Client: What is the target, and where does the binder sit?

Consultant: It is 6,7-dimethyl-8-ribityllumazine synthase from Acidobacteriota, an enzyme of riboflavin biosynthesis. The site is a mostly helical surface, against which an 82-residue minibinder lays two helices. Every structure and binding change here is computed from a model of the interface, not measured.

Client: Here is the target sequence: MSRPASVSPVPQAPGLRVALVVSTYHDDITERLATGALEALAAAGVSSSDIERLDVPGAYEIPFGARTAATSGRIDAVVCLGCLIKGETPHFDYIASAVSHGIMQASLSQGTPMAFGVLTVNSLEEAEARVPAGPGNKGHEAAVAVVTMAKLAREWQPRGPGQGSEG

And the starting binder, our first parent sequence: SLEAMKAMLQWLQSMLQQSQDLAEKFRKDLAEKQKEYAETGDEEVKEDIEFIQDVLQLVYEVIELLKKYIAEAKEKIKEAEQ

Backbone model:
Amino acid sequence: MSRPASVSPVPQAPGLRVALVVSTYHDDITERLATGALEALAAAGVSSSDIERLDVPGAYEIPFGARTAATSGRIDAVVCLGCLIKGETPHFDYIASAVSHGIMQASLSQGTPMAFGVLTVNSLEEAEARVPAGPGNKGHEAAVAVVTMAKLAREWQPRGPGQGSEG
Amino acid sequence: SLEAMKAMLQWLQSMLQQSQDLAEKFRKDLAEKQKEYAETGDEEVKEDIEFIQDVLQLVYEVIELLKKYIAEAKEKIKEAEQ
């Protein structure tokens, strides 16, 4: 511990209500993504009581899960966590793009920040390299990004991002 | 906050560029698959075509949403700078 006076570079957002939408396909990887995301949220001052988790069968179902969380009325931001490994499906590139754009569509249409923590890699070895302990974990990075975007959206709209469909 | 509005605009513009690039790539892929189907009649290639078309439709919908929010961001920034 060489820098005890340093504070985490993670933006602070106490009171932010966050949903983790976690694919259970490749759960050995996606659980480590979830652990990283939880560590980042804790560092951001987000209480565990303000974090909800929704499991979906695979990455393709993440956009539906994210939209479901966003429309609940009790979530300010969503962290999407999943793992796609090339070669497991003949449509890898298209599925990866459908997931990323499905999440973007849900985020924009609901006015809810959503972070893309879905690995799109060539091998299990590459997936494992993206889920170390600590800030290099891609789930950690996604959680930091969603906190950043939630703060940005709040500064854009003083009462936080609204859902266009609810207004 | 003007600074937050400009950051949001920059983020939206970056996402739009990425989505437009993806749409162009997938349009080219679709054209190649359509040619392959015309030459082979392979039903698996037809399924690939339908899947690419569905993803392209989603990408176009996102592009339109991004354009809408970019226009709104530019309007709010203009109002804030007056």

The first round is L65I, in the binder's second helix, where Leu65 rests against target Gln105 and Leu108. In the model, does it tighten or loosen the complex?

Consultant: It loosens the modelled complex. Ile65 keeps Leu108 but loses Gln105, while binder Val55 picks up target Ser97. Branching nearer the backbone probably makes isoleucine worse at spanning both partners. Only improvements carry forward, so the parent sequence stays.

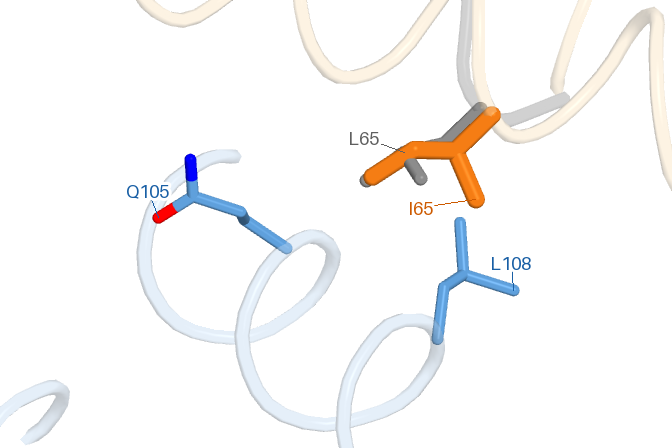
L65I is shown with the old side chain gray, the new one orange, and target Gln105 and Leu108 blue. The close-ups each come from a single predicted structure, whose polar contacts are dashed; some don't hold up in repeat predictions, and the text doesn't count them.

Client: Binder Leu58, on the same helix, nestles among target Ala98, His101, Gly102 and Gln105. Does L58D push predicted affinity up or down?

Consultant: Down, a long way. The variant has no reliable bound pose. Aspartate likely pays heavily for shedding water to enter a spot that suits a hydrocarbon side chain.

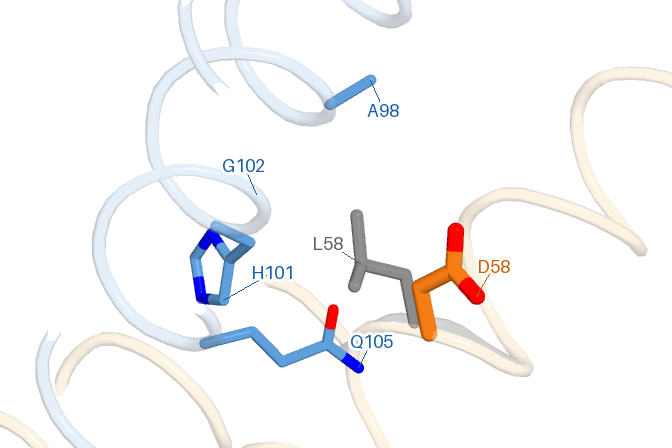
L58D is laid onto the parent's pose beside target Ala98, His101, Gly102 and Gln105.

Client: L58M changes that leucine again, alongside I52L, where binder Ile52 touches target Tyr94. Is this variant stronger or weaker than the parent sequence?

Consultant: Much weaker, by prediction, with no trustworthy placement. Both edits stay hydrophobic, which suggests shape matters too, though neither can be blamed alone.

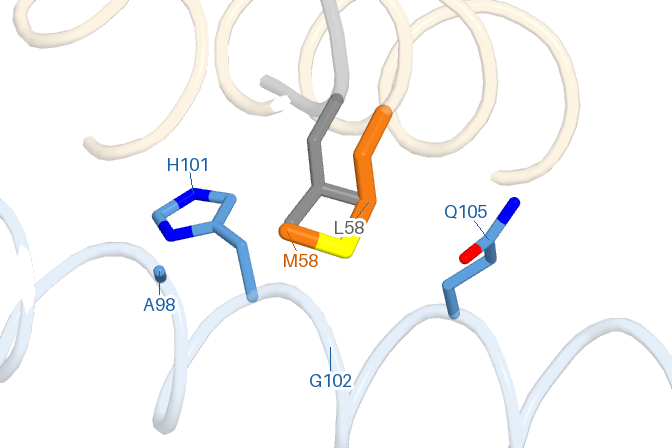
L58M appears with target Ala98, His101, Gly102 and Gln105.

Client: Binder Val62 contacts target His101, Met104 and Gln105, while binder Tyr69 lies against target Leu108 and hydrogen-bonds to its backbone. Briefly: V62I with Y69E, and binding?

Consultant: They severely impair predicted binding, leaving the pose uncertain. Isoleucine may crowd its neighbours, or glutamate may sit poorly beside Leu108.

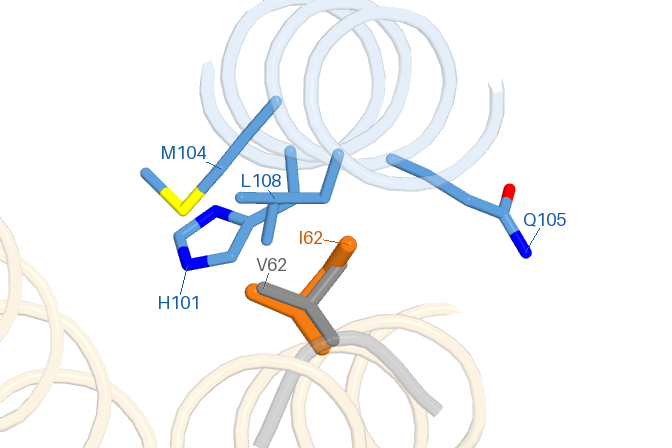
V62I is drawn among target His101, Met104, Gln105 and Leu108.

Client: Ser1, at the binder's tip, grazes target Glu155, and Asp48 in its second helix hydrogen-bonds to target His91. Do S1Y and D48N tighten or loosen the modelled complex?

Consultant: They loosen it. Tyr1 still only brushes Glu155, and Asn48 keeps the hydrogen bond while adding packing against His91. These contacts don't explain the decline.

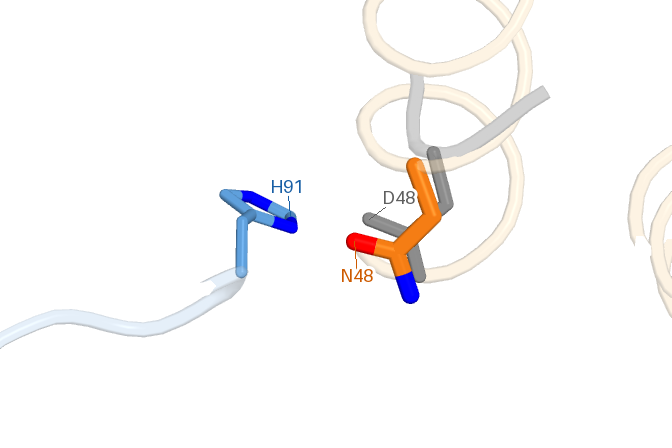
D48N is shown beside target His91.

Client: Binder Asp29, in the first helix, touches and hydrogen-bonds to target Tyr94, which binder Ile52 also meets. I'd welcome your opinion on whether D29Q with I52V moves affinity up or down.

Consultant: Down, in the prediction. Gln29 retains the hydrogen bond but not the packing, and Val52 still reaches Tyr94. Together they may enclose that ring less snugly.

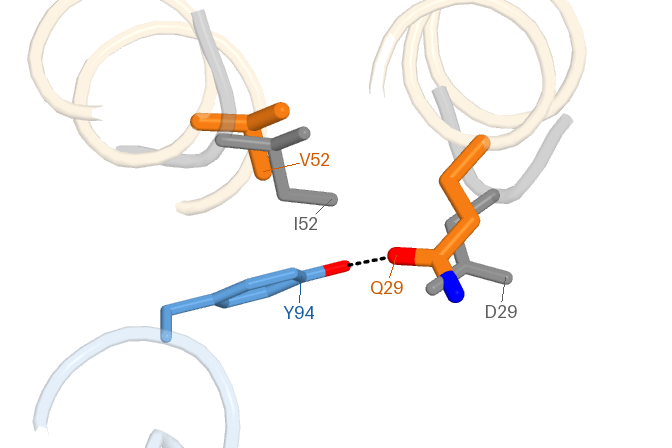
D29Q and I52V appear with target Tyr94.

Client: Binder Ala4 touches target Glu155, and binder Val55 touches target Ala98. Is the variant with A4P and V55F stronger or weaker than the parent sequence?

Consultant: It is predicted to be far weaker. Pro4 adds target Leu152 and Phe55 adds target Ser97, while binder Asp29 loses its packing against Tyr94. Proline may disturb the first helix, or the bulky phenylalanine may wedge the surfaces apart.

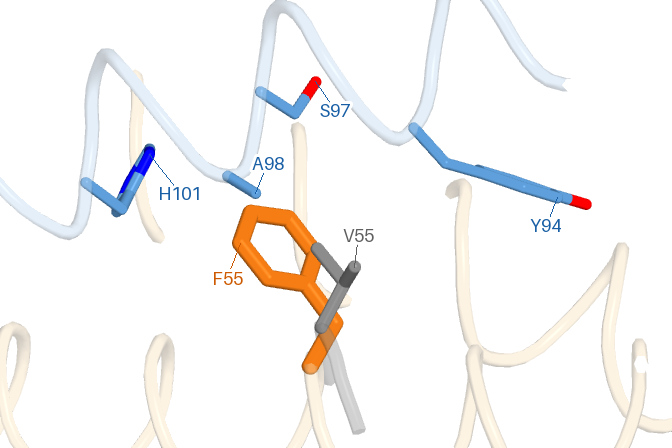
V55F is drawn with target Tyr94, Ser97, Ala98 and His101.

Client: Met8, in the binder's first helix, leans on target Met149 and Leu152. In brief, what does M8N do to binding?

Consultant: It greatly impairs computed binding. Asn8 finds no lasting partner, and binder Lys76 loses target Trp156. A short polar side chain apparently cannot cover this hydrophobic patch.

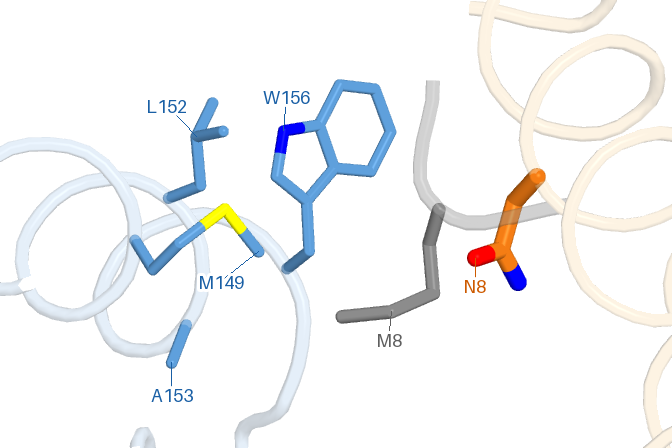
M8N is shown near target Met149, Leu152, Ala153 and Trp156.

Client: This round pairs F26L with L58W. Binder Phe26, in the first helix, meets target Tyr94 and Ser97, and Leu58 sits by target Ala98 and Gly102. Is the modelled complex tighter or looser?

Consultant: Much looser, with no dependable pose. Tryptophan is plausibly too large for leucine's space, although losing the ring at binder position 26 could contribute.

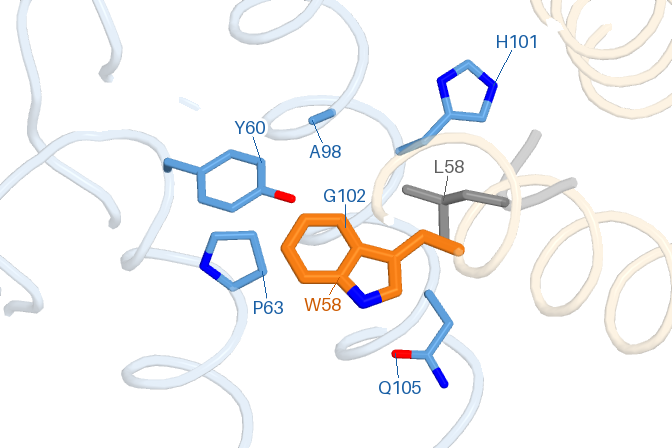
L58W appears with target Tyr60, Pro63, Ala98, His101, Gly102 and Gln105.

Client: F26H alone replaces that same ring beside target Tyr94 and Ser97. Would you expect affinity to go up or down?

Consultant: Up, the model predicts, and F26H joins the parent sequence. His26 keeps both contacts and adds a hydrogen bond to Ser97. Binder Lys25 gains a salt bridge to target Asp93, and binder Ser19 and Leu22 settle against target His101 and Ser97 respectively, though binder Val55 leaves Ala98. Histidine probably suits this spot by offering a flat ring to the tyrosine and a polar nitrogen to the serine.

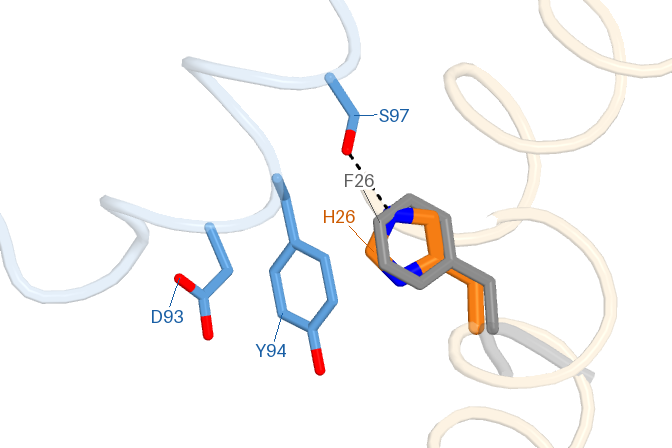
F26H is drawn beside target Asp93, Tyr94 and Ser97.

Client: Next come M8D and E72N. Binder Met8 covers target Met149 and Leu152, while binder Glu72 has no consistent target partner. Stronger or weaker than the new parent sequence?

Consultant: Far weaker in the model, and it cannot be placed reliably. The edits aren't separated, but M8N suggests that losing the hydrophobic methionine is enough to hurt.

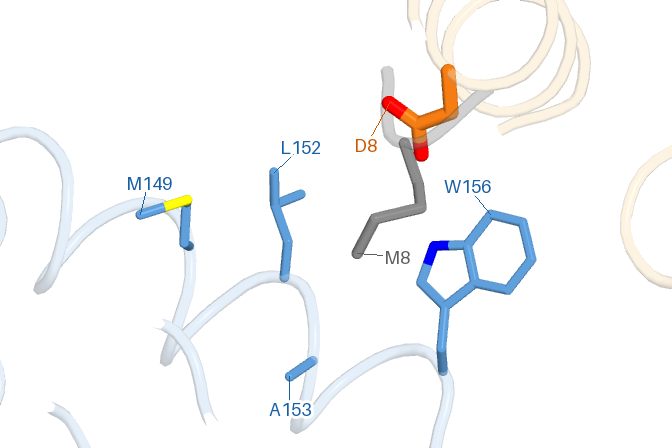
M8D is shown with target Met149, Leu152, Ala153 and Trp156.

Client: Back to binder Leu58, against target Ala98, His101, Gly102 and Gln105. Briefly: L58R and binding?

Consultant: It sharply impairs predicted binding. Arg58 holds only Ala98, adding a hydrogen bond to its backbone. Contacts shift elsewhere: binder Glu47 gains a hydrogen bond to target His91, for example, while binder Ala7 loses target Leu152. The new polar bonds seemingly cannot repay the loss of leucine's close fit.

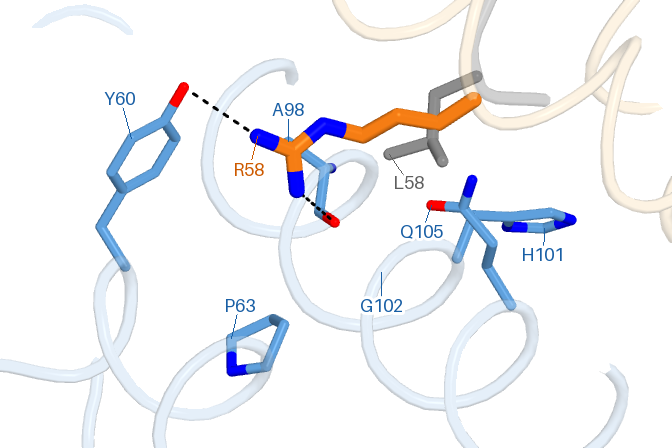
L58R appears among target Tyr60, Pro63, Ala98, His101, Gly102 and Gln105.

Client: Binder Val55 now touches target Tyr94, and binder Val62 still meets His101, Met104 and Gln105. Do V55Q and V62A tighten or loosen the computed complex?

Consultant: They loosen it greatly, and no convincing pose emerges. Making one valine polar and shrinking the other probably strips hydrophobic packing from the middle of the interface.

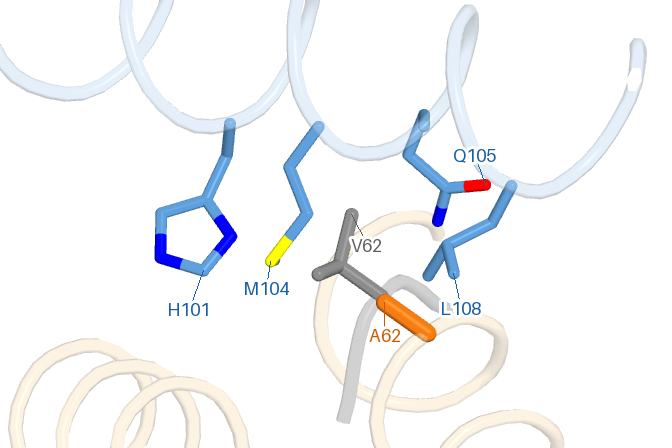
V62A is drawn with target His101, Met104, Gln105 and Leu108.

Client: Lys76, late in the binder's second helix, lies against target Trp156. In your view, does K76S send affinity up or down?

Consultant: Neither direction, it seems; predicted affinity is about the same, and the parent sequence stays. Ser76 still touches Trp156, so lysine's length and charge appear dispensable.

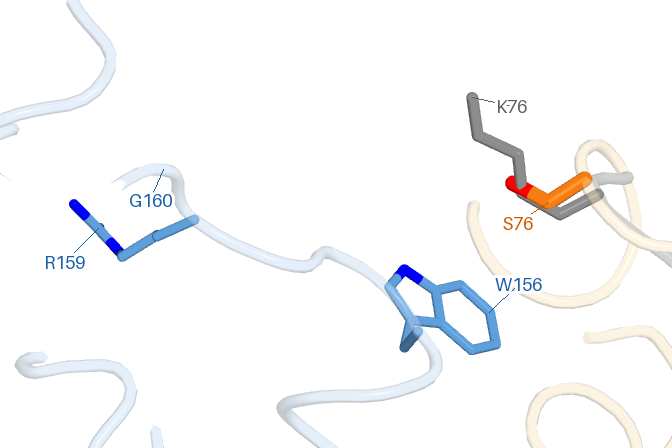
K76S is shown near target Trp156, Arg159 and Gly160.

Client: Binder Ala7 touches target Leu152, and binder Tyr69 has its packing and backbone hydrogen bond at target Leu108. Is the variant with A7I and Y69K stronger or weaker?

Consultant: Stronger, by prediction, so both edits enter the parent sequence. Ile7 keeps Leu152, while Lys69 loses the hydrogen bond and only skims Leu108. Isoleucine may cover Leu152 more fully, but the contacts don't clearly explain the gain, and neither edit earns the credit alone.

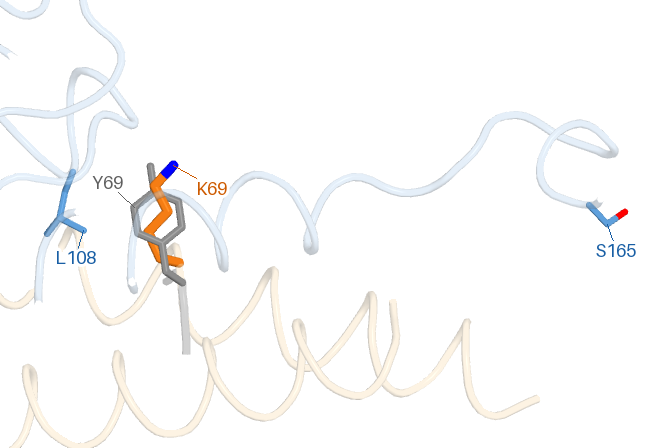
Y69K appears with target Leu108 and Ser165.

Client: In the binder's first helix, Met15 meets target Met104 and Leu22 meets target Ser97. In short: M15K with L22V, and binding?

Consultant: They improve modelled binding, and both are kept. Lys15 still lies against Met104, presumably through its hydrocarbon stem, and Val22 switches to target His101. Binder Trp11 gains Met104, while binder Ser19 loses its packing with His101. The helix may seat better overall, though each edit's share is unknown.

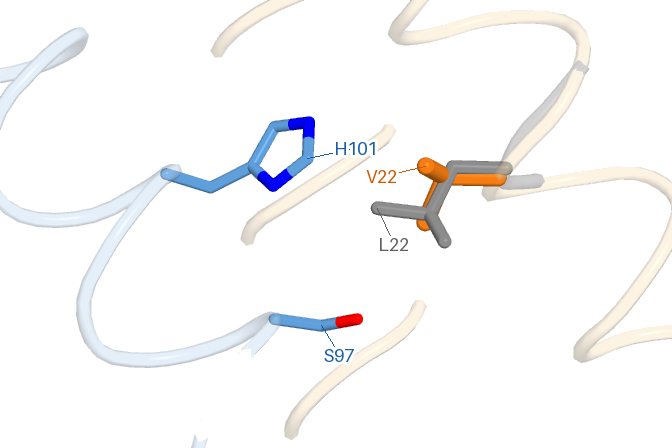
L22V is drawn beside target Ser97 and His101.

Client: Binder Leu58 still spans target Ala98, His101, Gly102 and Gln105, and binder Ala73 touches target Trp156. In the model, do L58I and A73L tighten or loosen the complex?

Consultant: They loosen it. Ile58 retains only His101, while Leu73 stays on Trp156. Binder Val55 regains Ala98, but binder Ile7 loses Leu152 and binder Met8 loses a contact with Trp156. Isoleucine probably fits less well than leucine, though added bulk at position 73 could also displace the first helix.

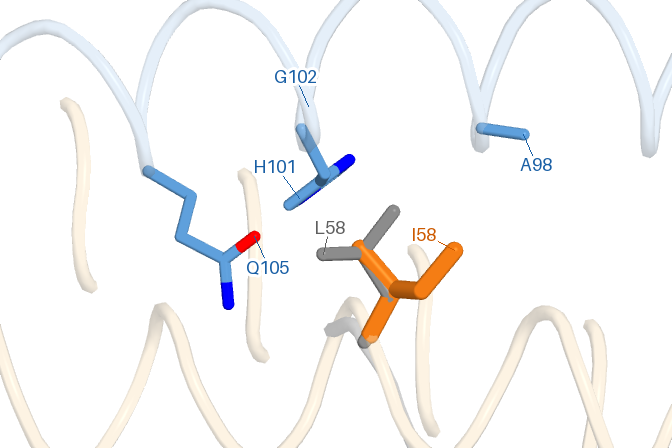
L58I is shown with target Ala98, His101, Gly102 and Gln105.

Client: Which design comes out best overall?

Consultant: The one carrying A7I, M15K, L22V, F26H and Y69K. It is predicted to bind far better than the start, with a confidently modelled interface.

Its sequence is: SLEAMKIMLQWLQSKLQQSQDVAEKHRKDLAEKQKEYAETGDEEVKEDIEFIQDVLQLVYEVIELLKKKIAEAKEKIKEAEQ

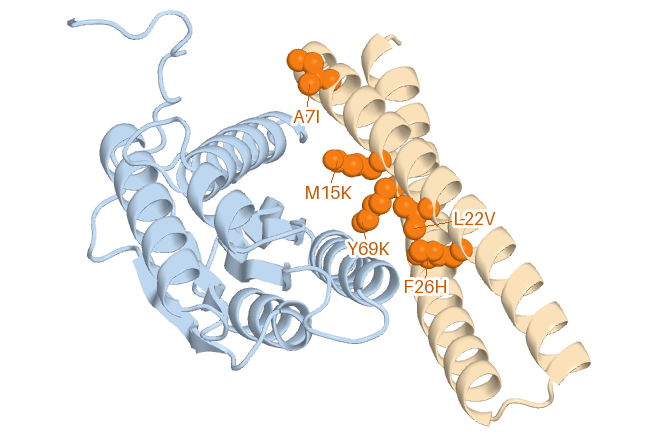
The whole final complex shows the target in pale blue and the binder in pale orange, with side chains changed from the start as orange spheres.

Client: So what does this target want from a binder?

Consultant: The predictions favor a closely fitted hydrophobic centre: binder Leu58 against target Ala98, His101, Gly102 and Gln105, with binder Val62 and Leu65 continuing toward target Met104 and Leu108. They also favor nonpolar cover for target Met149, Leu152 and Trp156, supplied by binder Met8 alongside Ile7 and Trp11.

Around target Tyr94 and Ser97, they favor packing combined with hydrogen bonds, as from binder His26 and Asp29, with Phe51, Ile52 and Val55 also meeting the tyrosine. Lysine is accommodated at binder positions 15 and 69, at least with the accompanying edits, and position 76 tolerates serine.

The predictions argue against charge at binder position 58, short polar residues at 8, and isoleucine at 65. Paired edits also counsel caution about reshaping positions 52, 55, 58 and 62, or putting proline in the first helix. An added hydrogen bond looks most useful when the packing at that position survives.